User: The target is 6-carboxy-5,6,7,8-tetrahydropterin synthase from Anaerosporobacter: MKQDYDFIGKEVYMTKRFSFSAAHQLSGSTRHNDQLHGHNYTVSVTVKGFLNKDGFLIDFDKFESLLYTHVFFKLDHSVLNDHLEPLNPTVEVLTLYLYNEIETCLRICECTENLKIAEITVYETDSFSATIK
The starting antibody Fv, numbered sequentially along each chain, is: VH: QVQLVQSGAEVKKPGASVKVSCKASGYISTNYLFSWVRQAPGQGLEWMGWINYANGETNYAQKLQGRVTMTTDTSTSTAYMELRSLRSDDTAVYYCARSDKASGLYLDLWGRGTLVTVSS VL: DIQMTQSPSSVSASVGDRVTITCRASQGIFYFLAWYQQKPGKAPKLLIYAASKLQSGVPSRFSGSGSGTDFTLTISSLQPEDFATYYCQQYFTILLTFGGGTKVEIK

Structure prediction before any mutation:
Amino acid sequence: MKQDYDFIGKEVYMTKRFSFSAAHQLSGSTRHNDQLHGHNYTVSVTVKGFLNKDGFLIDFDKFESLLYTHVFFKLDHSVLNDHLEPLNPTVEVLTLYLYNEIETCLRICECTENLKIAEITVYETDSFSATIK
Amino acid sequence: QVQLVQSGAEVKKPGASVKVSCKASGYISTNYLFSWVRQAPGQGLEWMGWINYANGETNYAQKLQGRVTMTTDTSTSTAYMELRSLRSDDTAVYYCARSDKASGLYLDLWGRGTLVTVSS
Amino acid sequence: DIQMTQSPSSVSASVGDRVTITCRASQGIFYFLAWYQQKPGKAPKLLIYAASKLQSGVPSRFSGSGSGTDFTLTISSLQPEDFATYYCQQYFTILLTFGGGTKVEIK
């Protein structure tokens, strides 16, 4: 490891975006929300932790592959109601669901010490999102 | 319970095509992928590809690109696999099998298989 | 492509024996591994998923272990109905691959 700067004990944040398309049907809402309709979701995943000796927070290629195949691929071109039942598949509920799924993947992935989710943001549209920290 | 019922045995000449059907009974989720897996006599299992039942998205094994086509007919709950330009080494039992992509891509339900024999 | 290598290709065993079958992936697949049993003339049957989780209805004498690249299937006390061929399969990627199989034969 080069020692041109001191990063020991410094916590670093890293963000990756994922996209998928899915439909949902909401209950207990107005007529507009009670019909099956689709969105192009964007998900911002932020993790935090300490760099390893090679200067990486996480092996991003492997982590990205894990999330794609085992989180986002199963949601893509699907009906969210089937994944989130019996909960109402609002963007808020989807955000909590994704937090749990991504946290599981993070535990599988061997990377830096004390790696944690810092933030998950799910965009249902450009102007409408939910965040869990 | 979903059961997978496959079409009957086929005998074909080299150069011909074969189309095998797989009818699902019972509940079918939009999360289901139907894989086709073949097994030549005395040999192991070879994954050929899958099709997403709901949207028709496919992925094929690279070895079979250009020779295989998988389709679904949602009105009859049937998946199809067509293999073209048959060769004698395509002689095998062809299985359809299901995964639930929400749980993982392991194959939890299998059809009984369809013997396809390619001989001159 | 992720290659799956099984060993041994066959094993001769008696009823009551402990049988161990191994499967090695060409790269790390975490725990995304399944095991199947196939009897002659029959379709394969899922035994284990996620490397170690028993499918519903599978006897507890079957167990799976491992993660990363090295996996084992163990039959703690072989029964007459367990003489079959066993396959591993990775599902870490959306392109699935099987091992070559291990035939368990009566001694």
């Amino acid at each position: 490891m080069k020692q041109d700067y001191d990063f020991i004990g410094k916590e670093v944040y890293m963000t990756k975006r994922f996209s998928f398309s899915a439909a949902h049907q909401l209950s207990g809402s107005t007529r507009h929300n009670d019909q099956l309709h689709g969105h192009n979701y964007t998900v911002s995943v932020t993790v935090k932790g300490f760099l390893n000796k090679d200067g990486f927070l996480i092996d991003f290629d492997k982590f990205e592959s894990l999330l794609y195949t085992h989180v986002f691929f199963k949601l893509d071109h699907s009906v969210l109601n089937d994944h989130l039942e019996p909960l109402n598949p609002t963007v808020e509920v989807l955000t909590l669901y994704l937090y749990n799924e991504i946290e599981t993947c993070l535990r599988i992935c061997e990377c830096t010490e004390n790696l944690k989710i810092a933030e998950i943001t799910v965009y249902e549209t450009d102007s409408f999102s939910a965040t869990i920290k | 319970q979903v059961q997978l019922v496959q079409s009957g045995a086929e005998v074909k000449k080299p150069g011909a095509s074969v189309k095998v059907s797989c009818k699902a009974s019972g509940y079918i989720s939009t999360n289901y992928l139907f894989s086709w897996v073949r097994q030549a006599p005395g040999q192991g299992l070879e994954w050929m590809g899958w099709i997403n039942y709901a949207n028709g998205e496919t992925n094929y094994a690279q070895k079979l690109q250009g020779r295989v086509t998988m389709t679904t007919d949602t009105s009859t709950s049937t998946a199809y696999m067509e293999l073209r330009s048959l060769r004698s080494d395509d002689t095998a039992v062809y299985y359809c099998a299901r995964s639930d992509k929400a749980s993982g891509l392991y194959l939890d339900l299998w059809g009984r298989g369809t013997l396809v024999t390619v001989s001159s | 492509d992720i290659q799956m290598t099984q060993s041994p290709s066959s094993v001769s065993a008696s009823v009551g024996d402990r049988v161990t079958i191994t499967c090695r992936a060409s790269q790390g697949i975490f725990y995304f591994l399944a095991w199947y049993q196939q009897k002659p003339g029959k379709a394969p049957k899922l035994l284990i998923y996620a490397a170690s989780k028993l499918q519903s209805g599978v006897p507890s004498r079957f167990s799976g272990s491992g993660s990363g690249t090295d996996f084992t299937l163990t039959i703690s006390s072989l029964q007459p109905e367990d003489f079959a061929t066993y396959y591993c399969q990775q599902y870490f990627t959306i392109l699935l691959t099987f091992g070559g199989g291990t035939k368990v034969e009566i001694k």

Reply: All structures and outcomes here are computed, not measured, and come from scoring predicted binding interfaces.

User: What does light-chain I94S do? I94 rests on target T69 and F73.

Reply: Predicted binding is far weaker, and no reliable pose emerges. Serine is probably too small and polar to cover that patch.

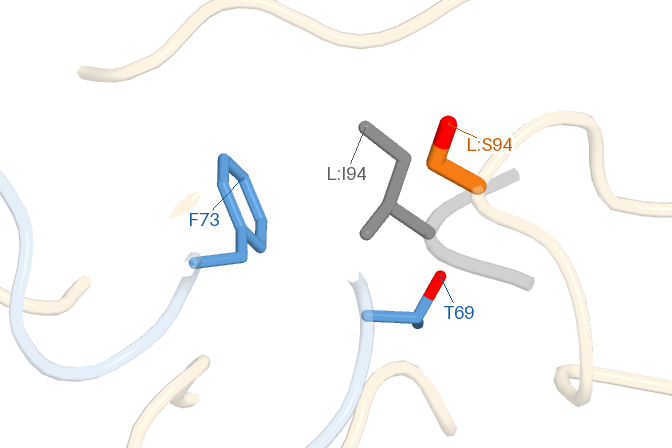
Light-chain I94S beside target T69 and F73, with the old side chain gray, the new one orange and target residues blue. Here and below, any dashes link polar atoms that lie close in one sampled model; the description keeps to bonds found in a majority of the models.

User: And heavy-chain N55H, where asparagine lies against target H77?

Reply: It ranks better and becomes the template for further mutations. Histidine also meets target H77, perhaps with a broader surface.

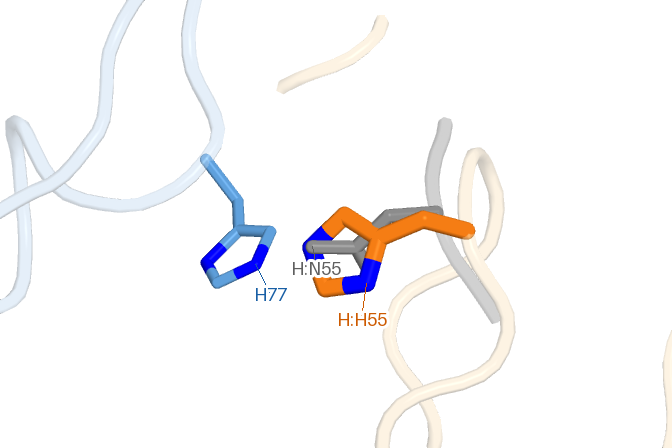
Heavy-chain N55H with target H77.

User: What about heavy-chain Y32D + light-chain Y31I? The first tyrosine has no stable contact; the second touches target I108.

Reply: The pair is predicted to be helpful and is kept. D32 remains off the interface, while I31 retains target I108. An aliphatic partner may suit that spot, but either mutation could be responsible.

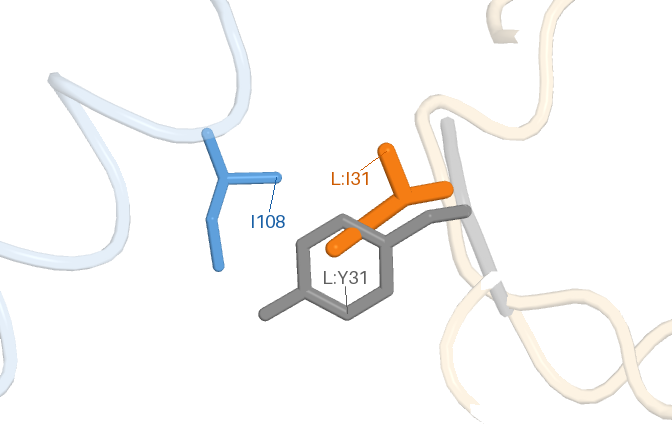
Light-chain Y31I with target I108.

User: How does heavy-chain N31D+N52L+A54Y fare? N31 grazes target K74, S78 and H83; the others lack lasting contacts.

Reply: Superior by the score, it becomes the template. D31 hydrogen-bonds to target H83, L52 leans on target H77, and Y54 stays unengaged. Heavy-chain H55 gains a hydrogen bond to target H77, and heavy-chain K101 and A102 gain bonds to target K74, although K101 loses its packing there. The added bonds may explain the shared gain.

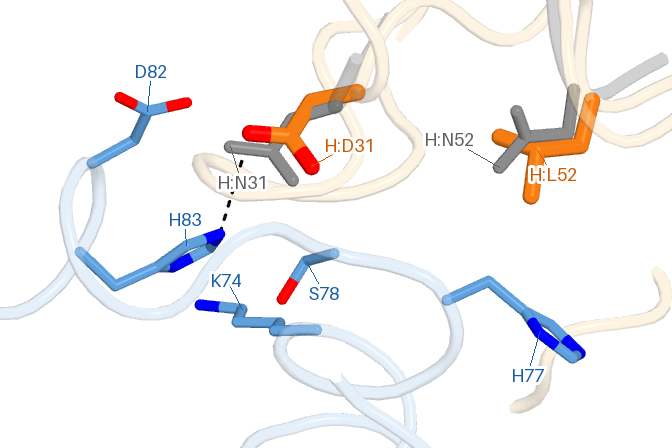
Heavy-chain N31D+N52L with target K74, H77, S78, D82 and H83.

User: Consider heavy-chain S103L + light-chain F32W+F92Y. S103 brushes target K74, and F32 contacts target L66, H70 and I108. F92 covers target S65 and L66, its backbone bonding to T69 and H70.

Reply: This mutant ranks far worse and cannot be placed with confidence. Three larger side chains may crowd the interface.

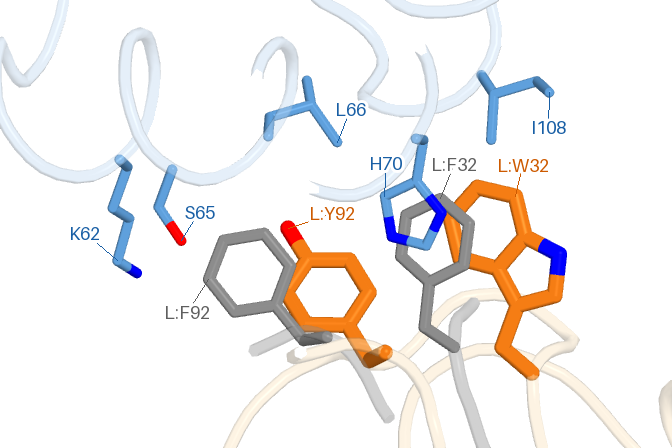
Light-chain F32W+F92Y with target K62, S65, L66, H70 and I108.

User: And heavy-chain K101R+S103K+L107F, in CDR-H3? K101 lies on target F73 and hydrogen-bonds to the backbone of F73, K74 and D76. S103 skims target K74; L107 has no regular partner.

Reply: It is predicted to bind more tightly and is carried forward. R101 keeps those bonds and adds packing against target K74, while K103 and F107 make no stable contact. Heavy-chain L52 loosens from target H77, and heavy-chain A102 loses its bond. Arginine's broad tip may help, though its effect is not isolated.

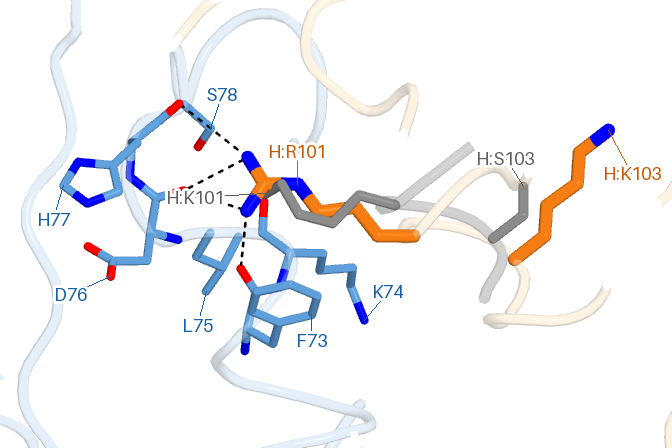
Heavy-chain K101R+S103K with target F73 through S78.

User: What of light-chain G28E+I31G+F92Y? G28 just reaches target K62, I31 meets target I108, and F92 sits on target S65 and L66.

Reply: It is far inferior by the score. E28 packs against target K62 and Y92 adds a bond to that residue's backbone, but G31 loses target I108, which light-chain F32 now touches. Heavy-chain R101 also loses its bond to target K74. Glycine may cost CDR-L1 both nonpolar surface and rigidity.

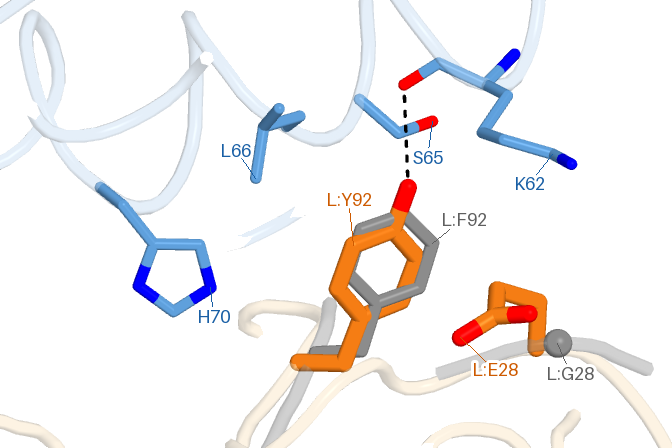
Light-chain G28E+F92Y with target K62, S65, L66 and H70.

User: How about heavy-chain L52I + light-chain I31V+F32L? L52 grazes target H77, I31 touches target I108, and F32 spans target L66 and H70.

Reply: Predicted binding is much weaker. I52 reaches target F73, V31 keeps target I108, and light-chain F30 picks up target C111. However, L32 loses target L66, and heavy-chain R101 loses its bond to target K74. Leucine may be too short to replace the ring.

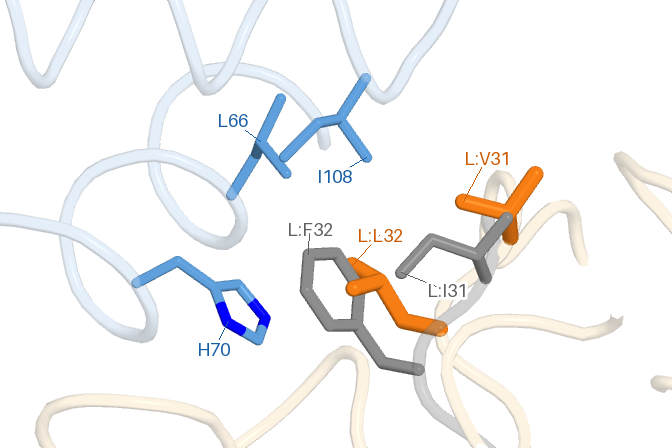
Light-chain I31V+F32L with target L66, H70 and I108.

User: And light-chain G28E+F32S, changing the glycine near target K62 and that same ring?

Reply: This ranks far worse than the template. E28 contacts target K62 and S32 hydrogen-bonds to target H70, but the ring's packing is gone. So are the backbone bonds from light-chain Y91 and F92 to target H70, and the bond from heavy-chain R101 to target K74. The ring plausibly holds H70 in position.

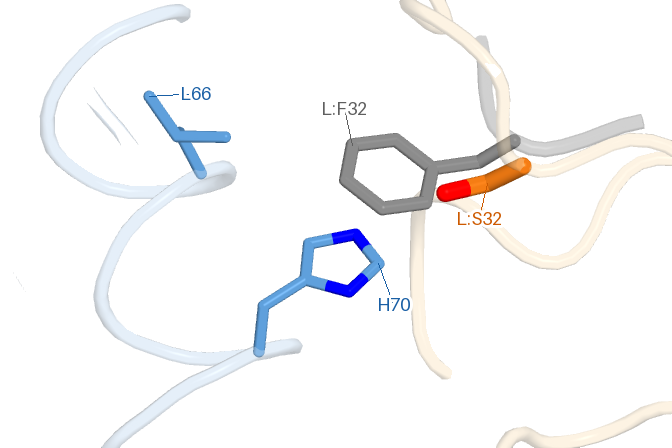
Light-chain F32S with target L66 and H70.

User: What happens with heavy-chain H55L + light-chain F30L+F92Y? H55 bonds to target H77, F30 lies on target L66 and C109, and F92 covers target S65 and L66.

Reply: The combination is predicted to be very harmful, leaving no dependable pose to interpret. Leucine cannot make histidine's side-chain hydrogen bond, which may contribute.

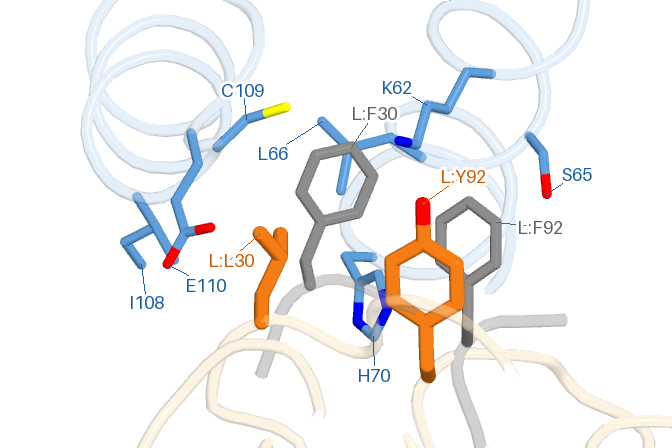
Light-chain F30L+F92Y with target residues including K62, S65, L66, H70 and C109.

User: Take heavy-chain R101K + light-chain F92L. R101 presses on target F73 and K74, and F92 on target S65 and L66.

Reply: The mutant is inferior by the score. Both positions keep their hydrogen bonds, but K101 stops packing against target K74, and L92 leaves target S65 and L66. These losses seem to outweigh the restored contacts of heavy-chain L52 and A102.

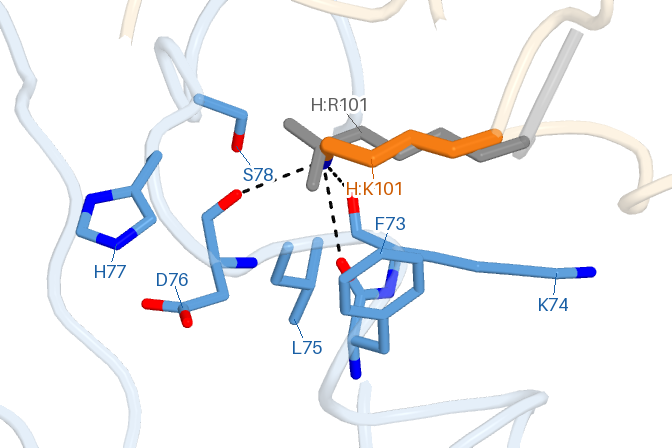
Heavy-chain R101K with target F73 through S78.

User: What does light-chain F30H do alone? F30 touches target L66 and C109.

Reply: It is predicted to bind more weakly. Histidine keeps target C109 but loses L66, probably because a polar ring suits leucine less well.

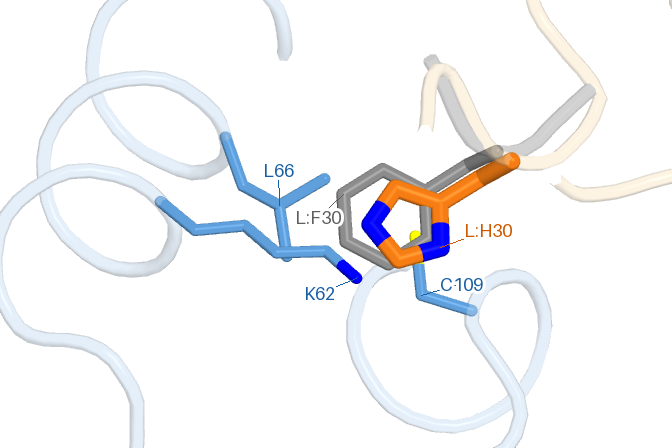
Light-chain F30H with target K62, L66 and C109.

User: And heavy-chain H55N+E57S + light-chain F30M? H55 bonds to target H77, E57 sits near the like-charged target D76, and F30 covers target L66 and C109.

Reply: It ranks much worse. S57 removes the charge conflict and M30 contacts target K62, L66 and C109, but N55 only brushes target H77. That loss is a likely contributor, given the earlier gain from N55H alone.

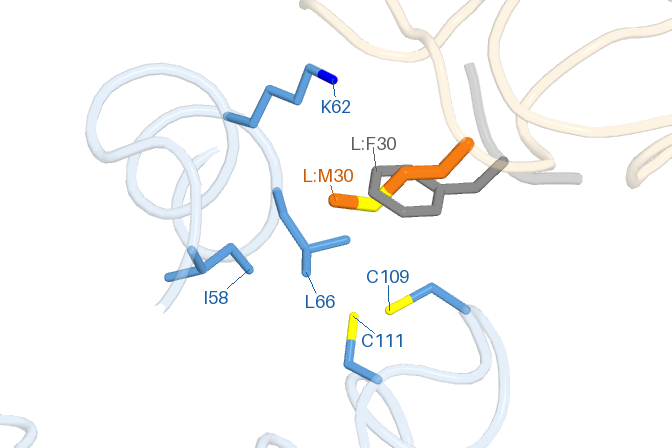
Light-chain F30M with target I58, K62, L66, C109 and C111.

User: How about light-chain I94Y? In the template, I94 meets target Y68, T69 and F73.

Reply: Predicted binding is weaker. Tyrosine retains only target Y68, and light-chain F92 loses its backbone bond to target T69. With serine also unfavorable, the site appears to prefer a medium-sized nonpolar group.

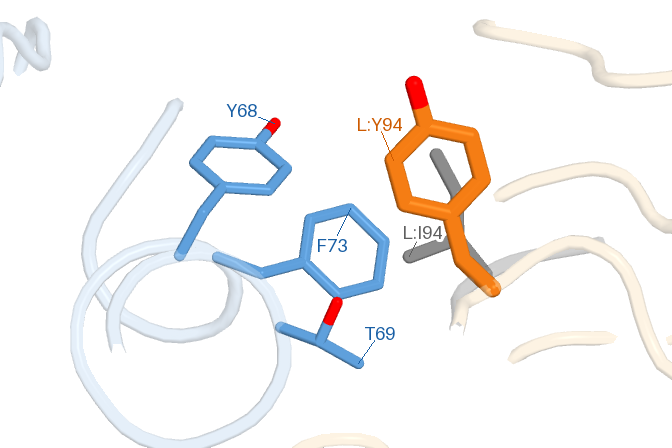
Light-chain I94Y with target Y68, T69 and F73.

User: What about heavy-chain D31E+R101K+A102L? D31 and A102 lightly touch target K74 and H83, while R101 bonds to the target backbone at F73, K74 and D76.

Reply: By the score, it is far inferior. L102 gains packing on target H83 and a backbone bond to target K74, and heavy-chain E57 bonds to target H77. Yet K101 lacks the bond to target K74, and E31 approaches the negative target D82. Repulsion and the missing bond may both matter.

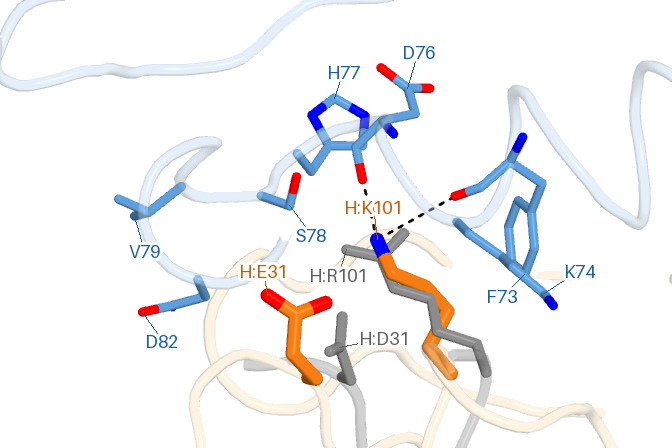
Heavy-chain D31E+R101K with target residues including F73, K74, D76 and D82.

User: Which design is best overall?

Reply: The template carrying heavy-chain N31D+Y32D+N52L+A54Y+N55H+K101R+S103K+L107F and light-chain Y31I ranks far better than the start, with a confidently predicted interface: VH: QVQLVQSGAEVKKPGASVKVSCKASGYISTDDLFSWVRQAPGQGLEWMGWILYYHGETNYAQKLQGRVTMTTDTSTSTAYMELRSLRSDDTAVYYCARSDRAKGLYFDLWGRGTLVTVSS VL: DIQMTQSPSSVSASVGDRVTITCRASQGIFIFLAWYQQKPGKAPKLLIYAASKLQSGVPSRFSGSGSGTDFTLTISSLQPEDFATYYCQQYFTILLTFGGGTKVEIK

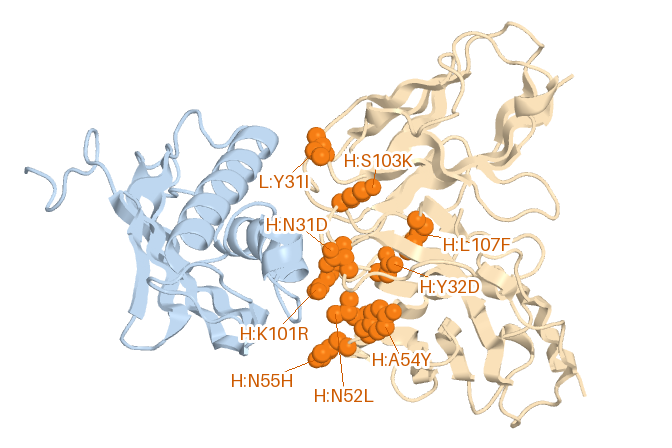
The final complex, with the target pale blue, the binder pale orange and mutated side chains as orange spheres.

User: What does this target want from a binder?

Reply: The predictions favor nonpolar light-chain cover around target L66: phenylalanines at 30, 32 and 92, with an aliphatic residue at 31 against target I108. The backbone of light-chain Y91 and F92 bonds to target H70. Light-chain I94 fits target Y68, T69 and F73, and heavy-chain L33, W50 and L105, never varied, also surround F73.

On the polar side, they favor heavy-chain histidine at 55 against target H77, and a long hydrogen-bond donor, probably best arginine, at heavy-chain 101 for the target backbone at F73, K74 and D76.

They disfavor serine or tyrosine at light-chain 94 and histidine at light-chain 30. Replacing light-chain F32 or F92, putting glycine at light-chain 31, or extending an acid toward target D82 also looks risky, though that evidence comes only from combined mutations.